# Fitting a minibinder to cytochrome b5

The binder covers a surface of helices and loops on cytochrome b5 from Colletotrichum, where nonpolar side chains lie among acidic and other polar ones. All structures and outcomes here are computed predictions, not experimental measurements.

Target sequence: MQVYTAAAVSKHYEAGDLWVSIRGKVYNVTSYVDDHPGGIEVLKDVAGSDGTESFEYVGHSKDAYKVLETFQIGVLEGDVSLHCEVFAFANVDTRPMNRS

Starting binder, 84 residues: SGRALRAFFMFLGLNTPSDDEEKTVKLAREVYEEVRRGEVSREDKERLLRVLRRYVKSPIFRLFPERYRRVVREIIRELERELQ

Here is the predicted structure of the unmutated complex.
Amino acid sequence: MQVYTAAAVSKHYEAGDLWVSIRGKVYNVTSYVDDHPGGIEVLKDVAGSDGTESFEYVGHSKDAYKVLETFQIGVLEGDVSLHCEVFAFANVDTRPMNRS
Amino acid sequence: SGRALRAFFMFLGLNTPSDDEEKTVKLAREVYEEVRRGEVSREDKERLLRVLRRYVKSPIFRLFPERYRRVVREIIRELERELQ
């Protein structure tokens, strides 16, 4: 599994090359937004940055999580919580995250 | 603040109906109130209007509850009034 810094993620913020990090996972959502009716505009606030706060505010469906999994390219440096994702099902995940 | 608006864009971006109708309607109403209160920059108003005009024409929009769809159309109307 590839590890990225927040700085590396931040370079990918335009149409044709767009990454987002959510809950310590890094996603390349370029092709997803190309096919989206709203285009890059719907993810512009989080393009090349961390979208965790915005994502968790509304509590997205299981289908939204499945969509995200298909675009995952790696994890943020220093975030090992992804190995414990299956255990978060049974426990509240309170580990701190880097702030943007 | 703008927290509801940022969350709303991400919700729109994932393009999936929420299982929780009440939270979805609440989010859309929070965005409506942010717009009405002048808490949204002109740039963000223009961006939101562009996105919502396309969103309401998409097939996925018709899958959302009528309560939600009504609030979305109210946001569009308010943005059109404010930007014209």

Each candidate is made from the template, the best design so far, and compared with it. Changes always refer to the binder.

## Helix 3 and the acidic edge

Q: The binder's V51, in helix 3, rests against target E41 and V42, while its loop residue S58 meets target P37. What does V51R/S58V do?

A: The modelled interaction gets much weaker, and no reliable binding arrangement emerges. Arginine may be too bulky for the valine's place, though either change could be responsible.

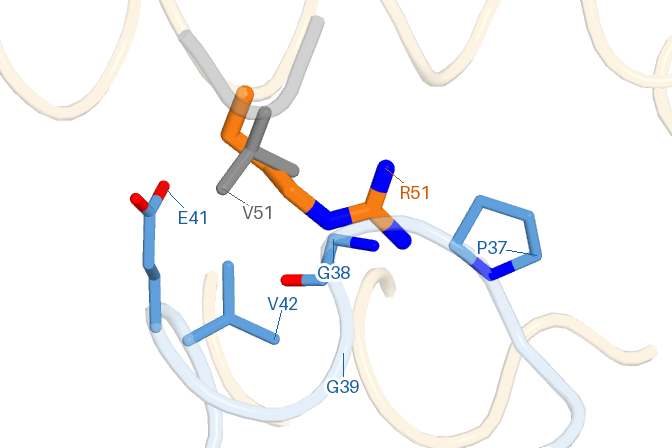
V51R near target E41 and V42, with the old side chain gray, the new one orange and target residues blue. Throughout, dashed lines are the polar contacts of just the one model drawn; the text counts only contacts that most of the models share.

Q: Binder R47, in helix 3, forms salt bridges with target E41 and D45, hydrogen-bonds to E41's backbone and touches K44. How does R47E fare?

A: It comes out far behind in the prediction, with the binder's placement uncertain. Reversing the charge probably turns attraction to these acids into repulsion.

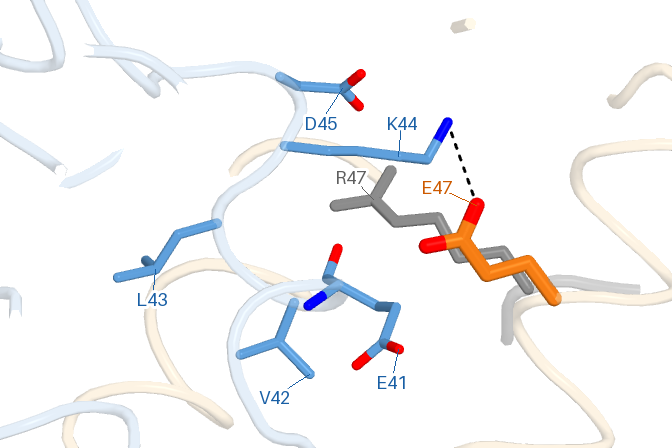
R47E beside target E41, K44 and D45.

## Helix 1 and the following loop

Q: Binder R6, in helix 1, lies against target D45, and the binder's loop residue N15 grazes target H36. What follows from R6H/N15S?

A: The modelled interaction gets weaker. H6 still meets D45, while S15 makes no lasting contact. Losing positive charge near an acid may matter, but the changes are not tested separately.

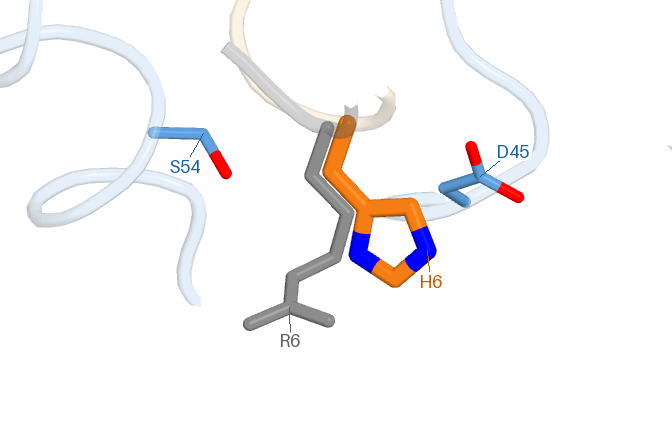
R6H with target D45 and S54.

Q: A7 in binder helix 1 sits against target S54 and Y57, and K23 in binder helix 2 brushes target V58. What about A7G/K23R?

A: The prediction is about level, so the template stays. G7 keeps only faint contacts, while R23 reaches target G59 and binder A4 meets Y57. Gains and losses may cancel.

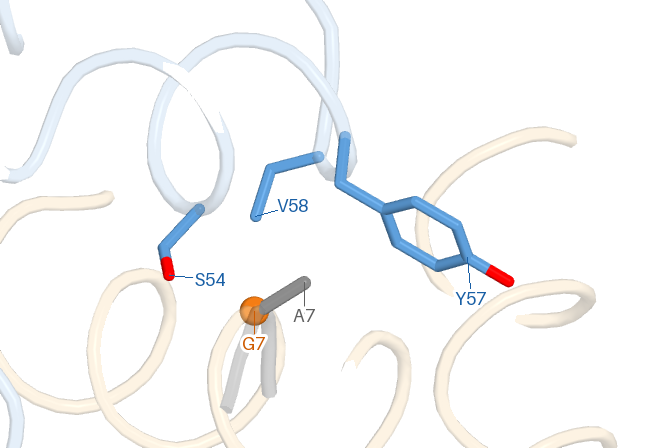
A7G facing target S54, Y57 and V58.

Q: In the binder's loops, T16 hydrogen-bonds to target S61 and touches D63, while S58 meets target P37. What does T16D/S58T do?

A: This candidate comes out ahead in the prediction and becomes the template. D16 hydrogen-bonds to target H60 and to both the side chain and backbone of S61, and binder N15 gains bonds to target Y32 and H36. T58 stays on P37. Aspartate, a good hydrogen-bond acceptor, plausibly suits this site, although T58 may contribute.

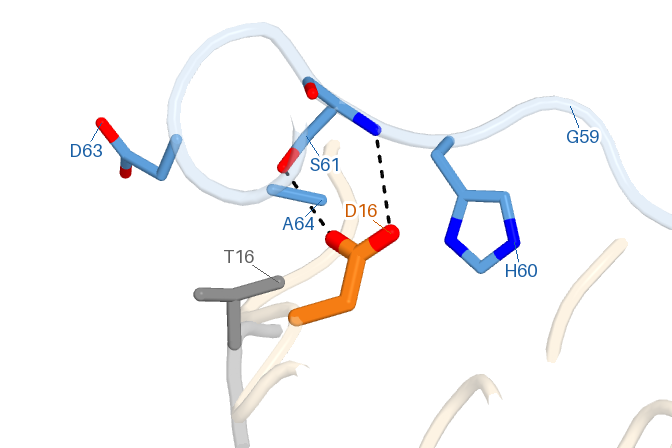
T16D beside target H60, S61 and D63.

Q: Binder G13, in helix 1, hydrogen-bonds through its backbone to target Y32 and H36. How does G13F fare?

A: The modelled interaction gets stronger, and F13 is carried forward. Those backbone bonds remain, and the ring nestles among target V29, Y32, V33, V42 and L43. Filling this largely nonpolar pocket apparently outweighs the contacts lost elsewhere.

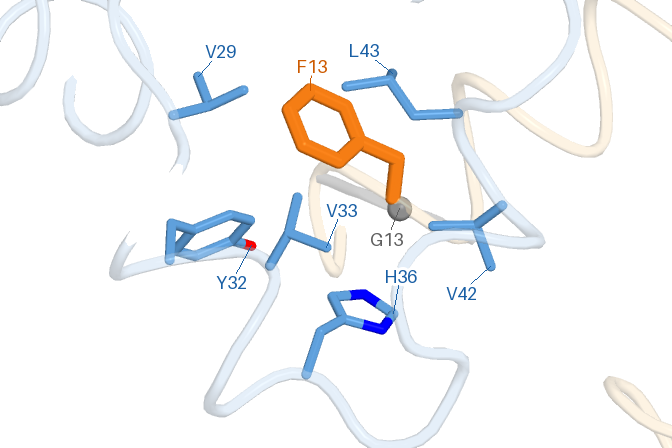
G13F among target V29, Y32, V33, V42 and L43.

Q: The binder's loop residue D20 has no consistent partner on the target. What happens with D20N?

A: The modelled interaction is essentially unchanged, and the template keeps D20. N20 finds no partner either, suggesting that charge matters little here.

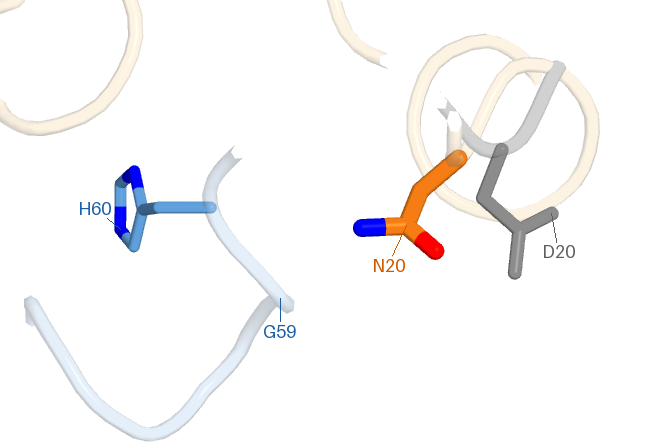
D20N near target G59 and H60.

Q: In binder helix 1, the backbones of L12 and L14 bond to target H36 and Y32 respectively. L14 also contacts target F55, H60, A64 and L68. What does L12M/L14K do?

A: It falls far behind in the prediction and yields no dependable complex. Burying a charged lysine among mostly nonpolar residues is a likely cause, though M12 may share the blame.

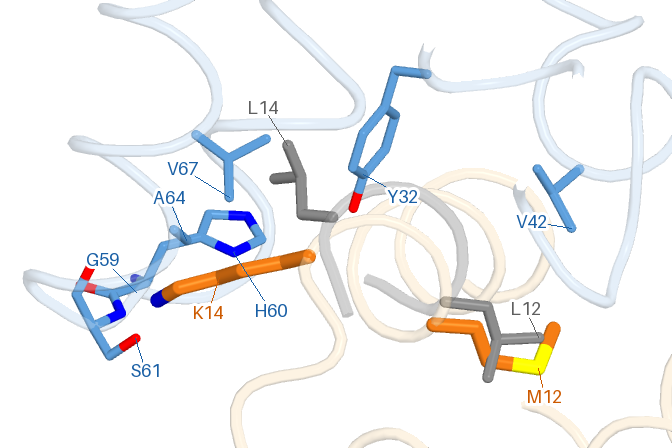
L12M/L14K laid onto the earlier design's pose, near target Y32, V42, H60 and A64.

Q: Binder L14 has those same contacts, and D19, in the following loop, skims target S61. What about L14A/D19A?

A: The modelled interaction gets stronger, and both changes join the template. A14 keeps only the backbone bond to Y32, and A19 makes little contact. However, binder M10 gains target L43 and V46, and binder F11 regains target V58. A smaller residue at 14 may let the helix settle differently, but its effect is not isolated.

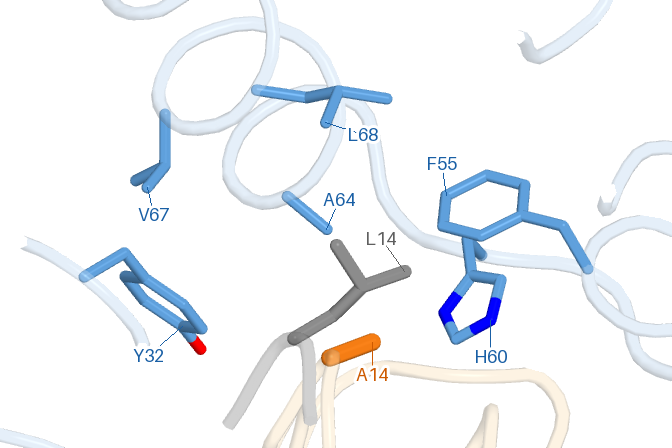
L14A with target Y32, F55, H60 and L68.

## The nonpolar centre and its borders

Q: F11 in binder helix 1 leans on target V58 and H60, while the binder's loop residue D16 bonds to target H60 and S61. How does F11S/D16N fare?

A: It comes out far behind in the prediction. S11 retains only V58, and N16 loses the hydrogen bonds. Both the missing ring and the missing charge could contribute.

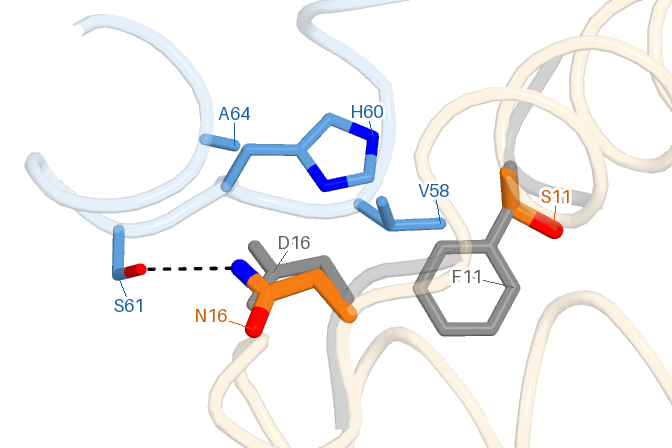
F11S/D16N beside target V58, H60 and S61.

Q: E30 in binder helix 2 hydrogen-bonds to target Y57. What does E30P do?

A: The modelled interaction gets much weaker. P30 has no stable contact, and binder F11 and D16 lose their links to target H60. Proline probably distorts the helix, so the cost may extend beyond the bond to Y57.

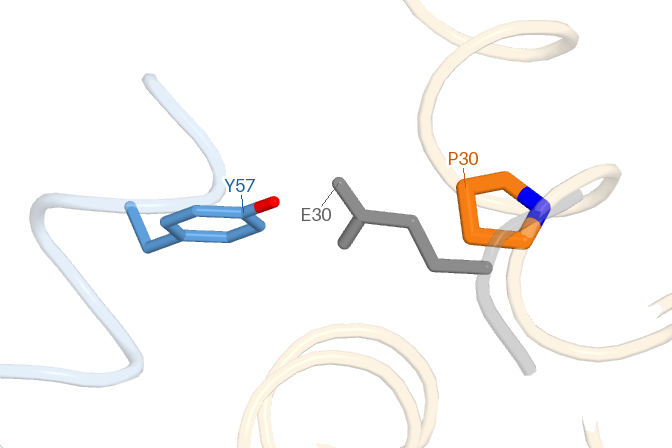
E30P near target Y57.

Q: M10 in binder helix 1 lies among target L43, V46, G51, S54 and F55. L27 in binder helix 2 covers target Y57 and V58. What follows from M10I/L27F?

A: The prediction puts it far behind. I10 no longer reaches L43 or G51, and F27 keeps the leucine's partners, but binder T24 loses V58. Branched isoleucine may lack methionine's reach, or the larger ring may displace helix 2.

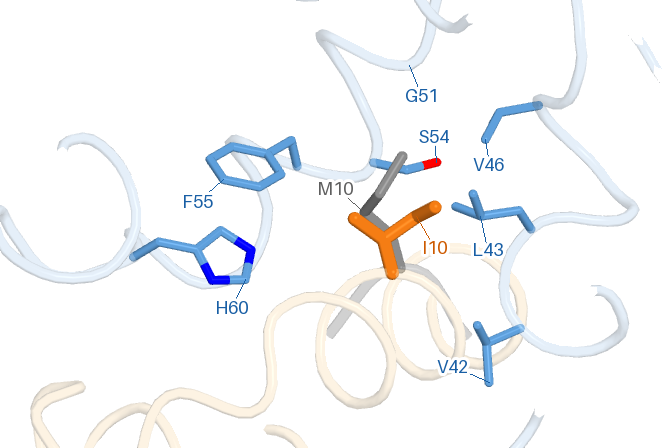
M10I among target L43, V46, G51, S54 and F55.

Q: Binder M10 occupies that same pocket, and its neighbour F11 touches target V58 and H60. What about M10R/F11M?

A: The modelled interaction gets far weaker, leaving no trustworthy arrangement to inspect. Arginine's charge probably suits the pocket poorly, and losing the F11 ring may add to the cost.

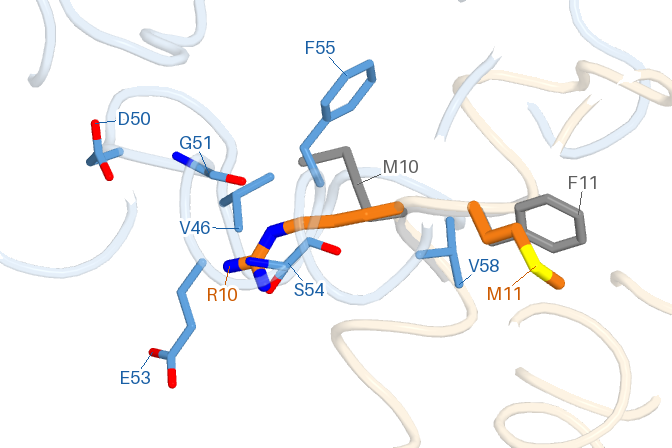
M10R/F11M laid onto the earlier design's pose, near target V46, F55 and V58.

Q: A14 in binder helix 1 bonds through its backbone to target Y32, and the binder's loop residue T58 touches target P37. What does restoring the starting residues with A14L/T58S do?

A: This candidate comes out behind in the prediction. L14 recovers target F55, H60 and L68, but binder M10 loses target L43 and binder F11 loses target V58. That fits the idea that a small residue at 14 helps its neighbours pack, although S58 also loosens its contact with P37.

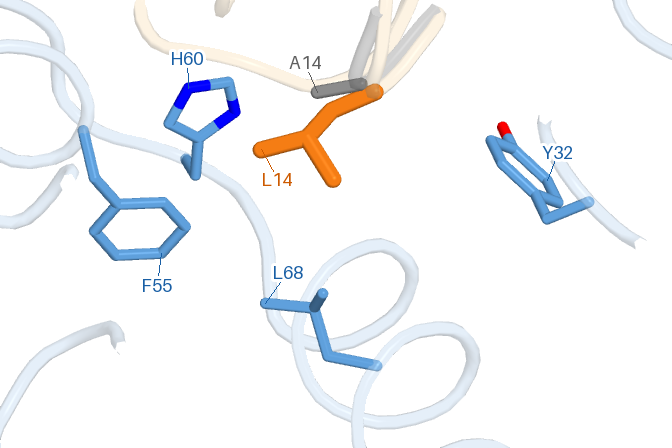
A14L with target F55, H60 and L68.

Q: F13 in binder helix 1 fills the pocket by target V29 and V33, and R47 in binder helix 3 engages target E41, K44 and D45. How does F13Y/R47E fare?

A: The modelled interaction gets much weaker. Y13 keeps most pocket contacts but loses V33 and the backbone bond to target Y32, while E47 puts negative charge beside E41. R47E was very costly alone, so this says little about tyrosine.

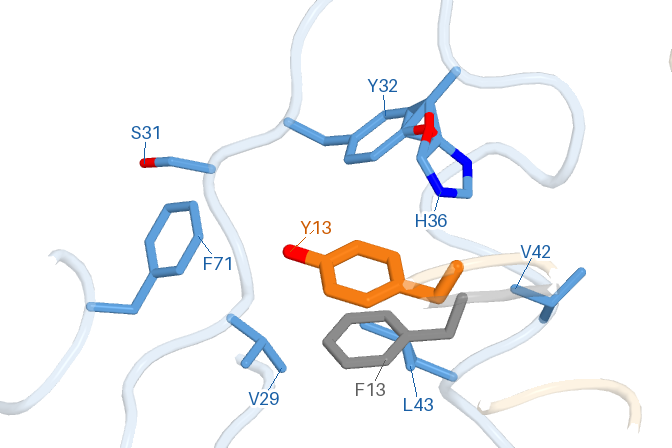
F13Y among target V29, Y32, H36 and L43.

## Along the target from E53 to A64

Q: R3 in binder helix 1 forms a salt bridge with target E53 and lies against Y57. What happens with R3K?

A: The two designs come out roughly even in the prediction, and R3 stays. K3 keeps both partners, suggesting that either positive side chain serves.

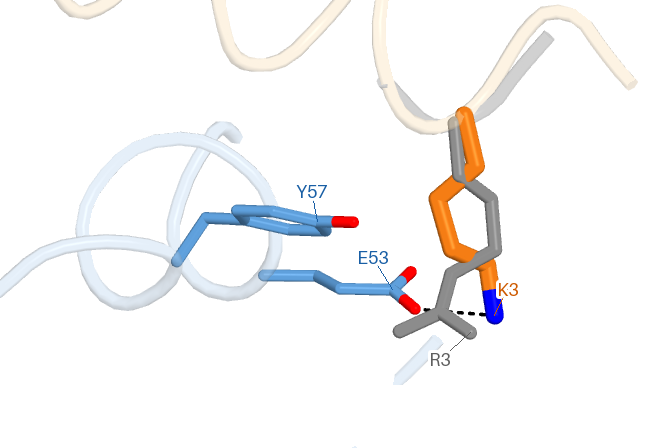
R3K beside target E53 and Y57.

Q: A7 in binder helix 1 touches target S54 and Y57. The binder's loop residue D16 bonds to target H60 and S61 and contacts A64. What does A7M/D16L do?

A: It lands far behind in the prediction. M7 adds contact with target E53, but L16 retains only A64, and binder D20 loses its backbone bond to target G59. Leucine's side chain cannot hydrogen-bond, which is a likely cause, though crowding by M7 is also possible.

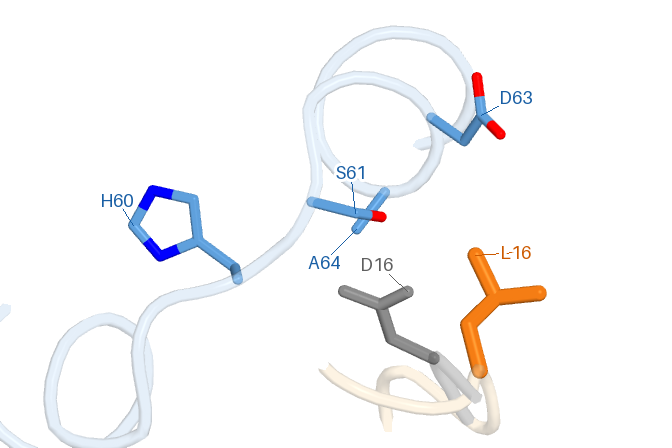
D16L near target H60, S61 and A64.

## The whole interface

The best design carries G13F/L14A/T16D/D19A/S58T. It comes out far ahead of the start in the prediction, with a confidently modelled interface.

Final binder: SGRALRAFFMFLFANDPSADEEKTVKLAREVYEEVRRGEVSREDKERLLRVLRRYVKTPIFRLFPERYRRVVREIIRELERELQ

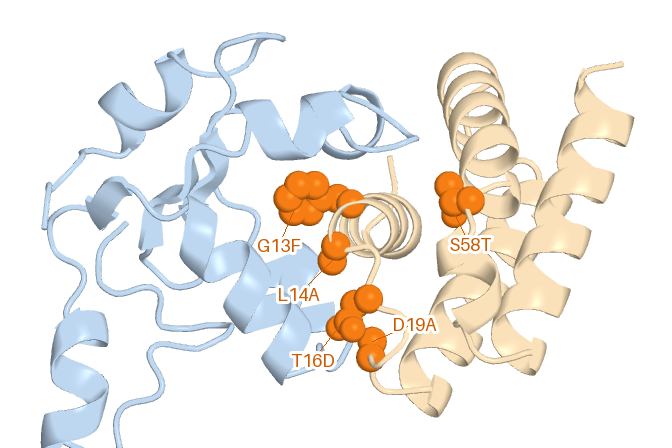
The final complex, with the target pale blue, the binder pale orange and side chains that differ from the start as orange spheres.

The predictions favor a nonpolar face on binder helix 1: phenylalanine at 13 for the pocket by target Y32, flexible methionine at 10 and an aromatic ring at 11, with a small residue at 14. Of these, only F13 is supported by a change made alone.

Around that centre, they favor aspartate at binder position 16 to bond with target H60 and S61, though this too rests on paired changes. Positive side chains suit the acidic edges, with arginine at binder position 47 facing target E41 and D45, and arginine or lysine at 3 facing target E53.

The predictions argue most directly against an acid at binder position 47 or proline at 30. Paired changes also caution against charge at 10 or 14, arginine at 51, and giving up the hydrogen bonds at 16.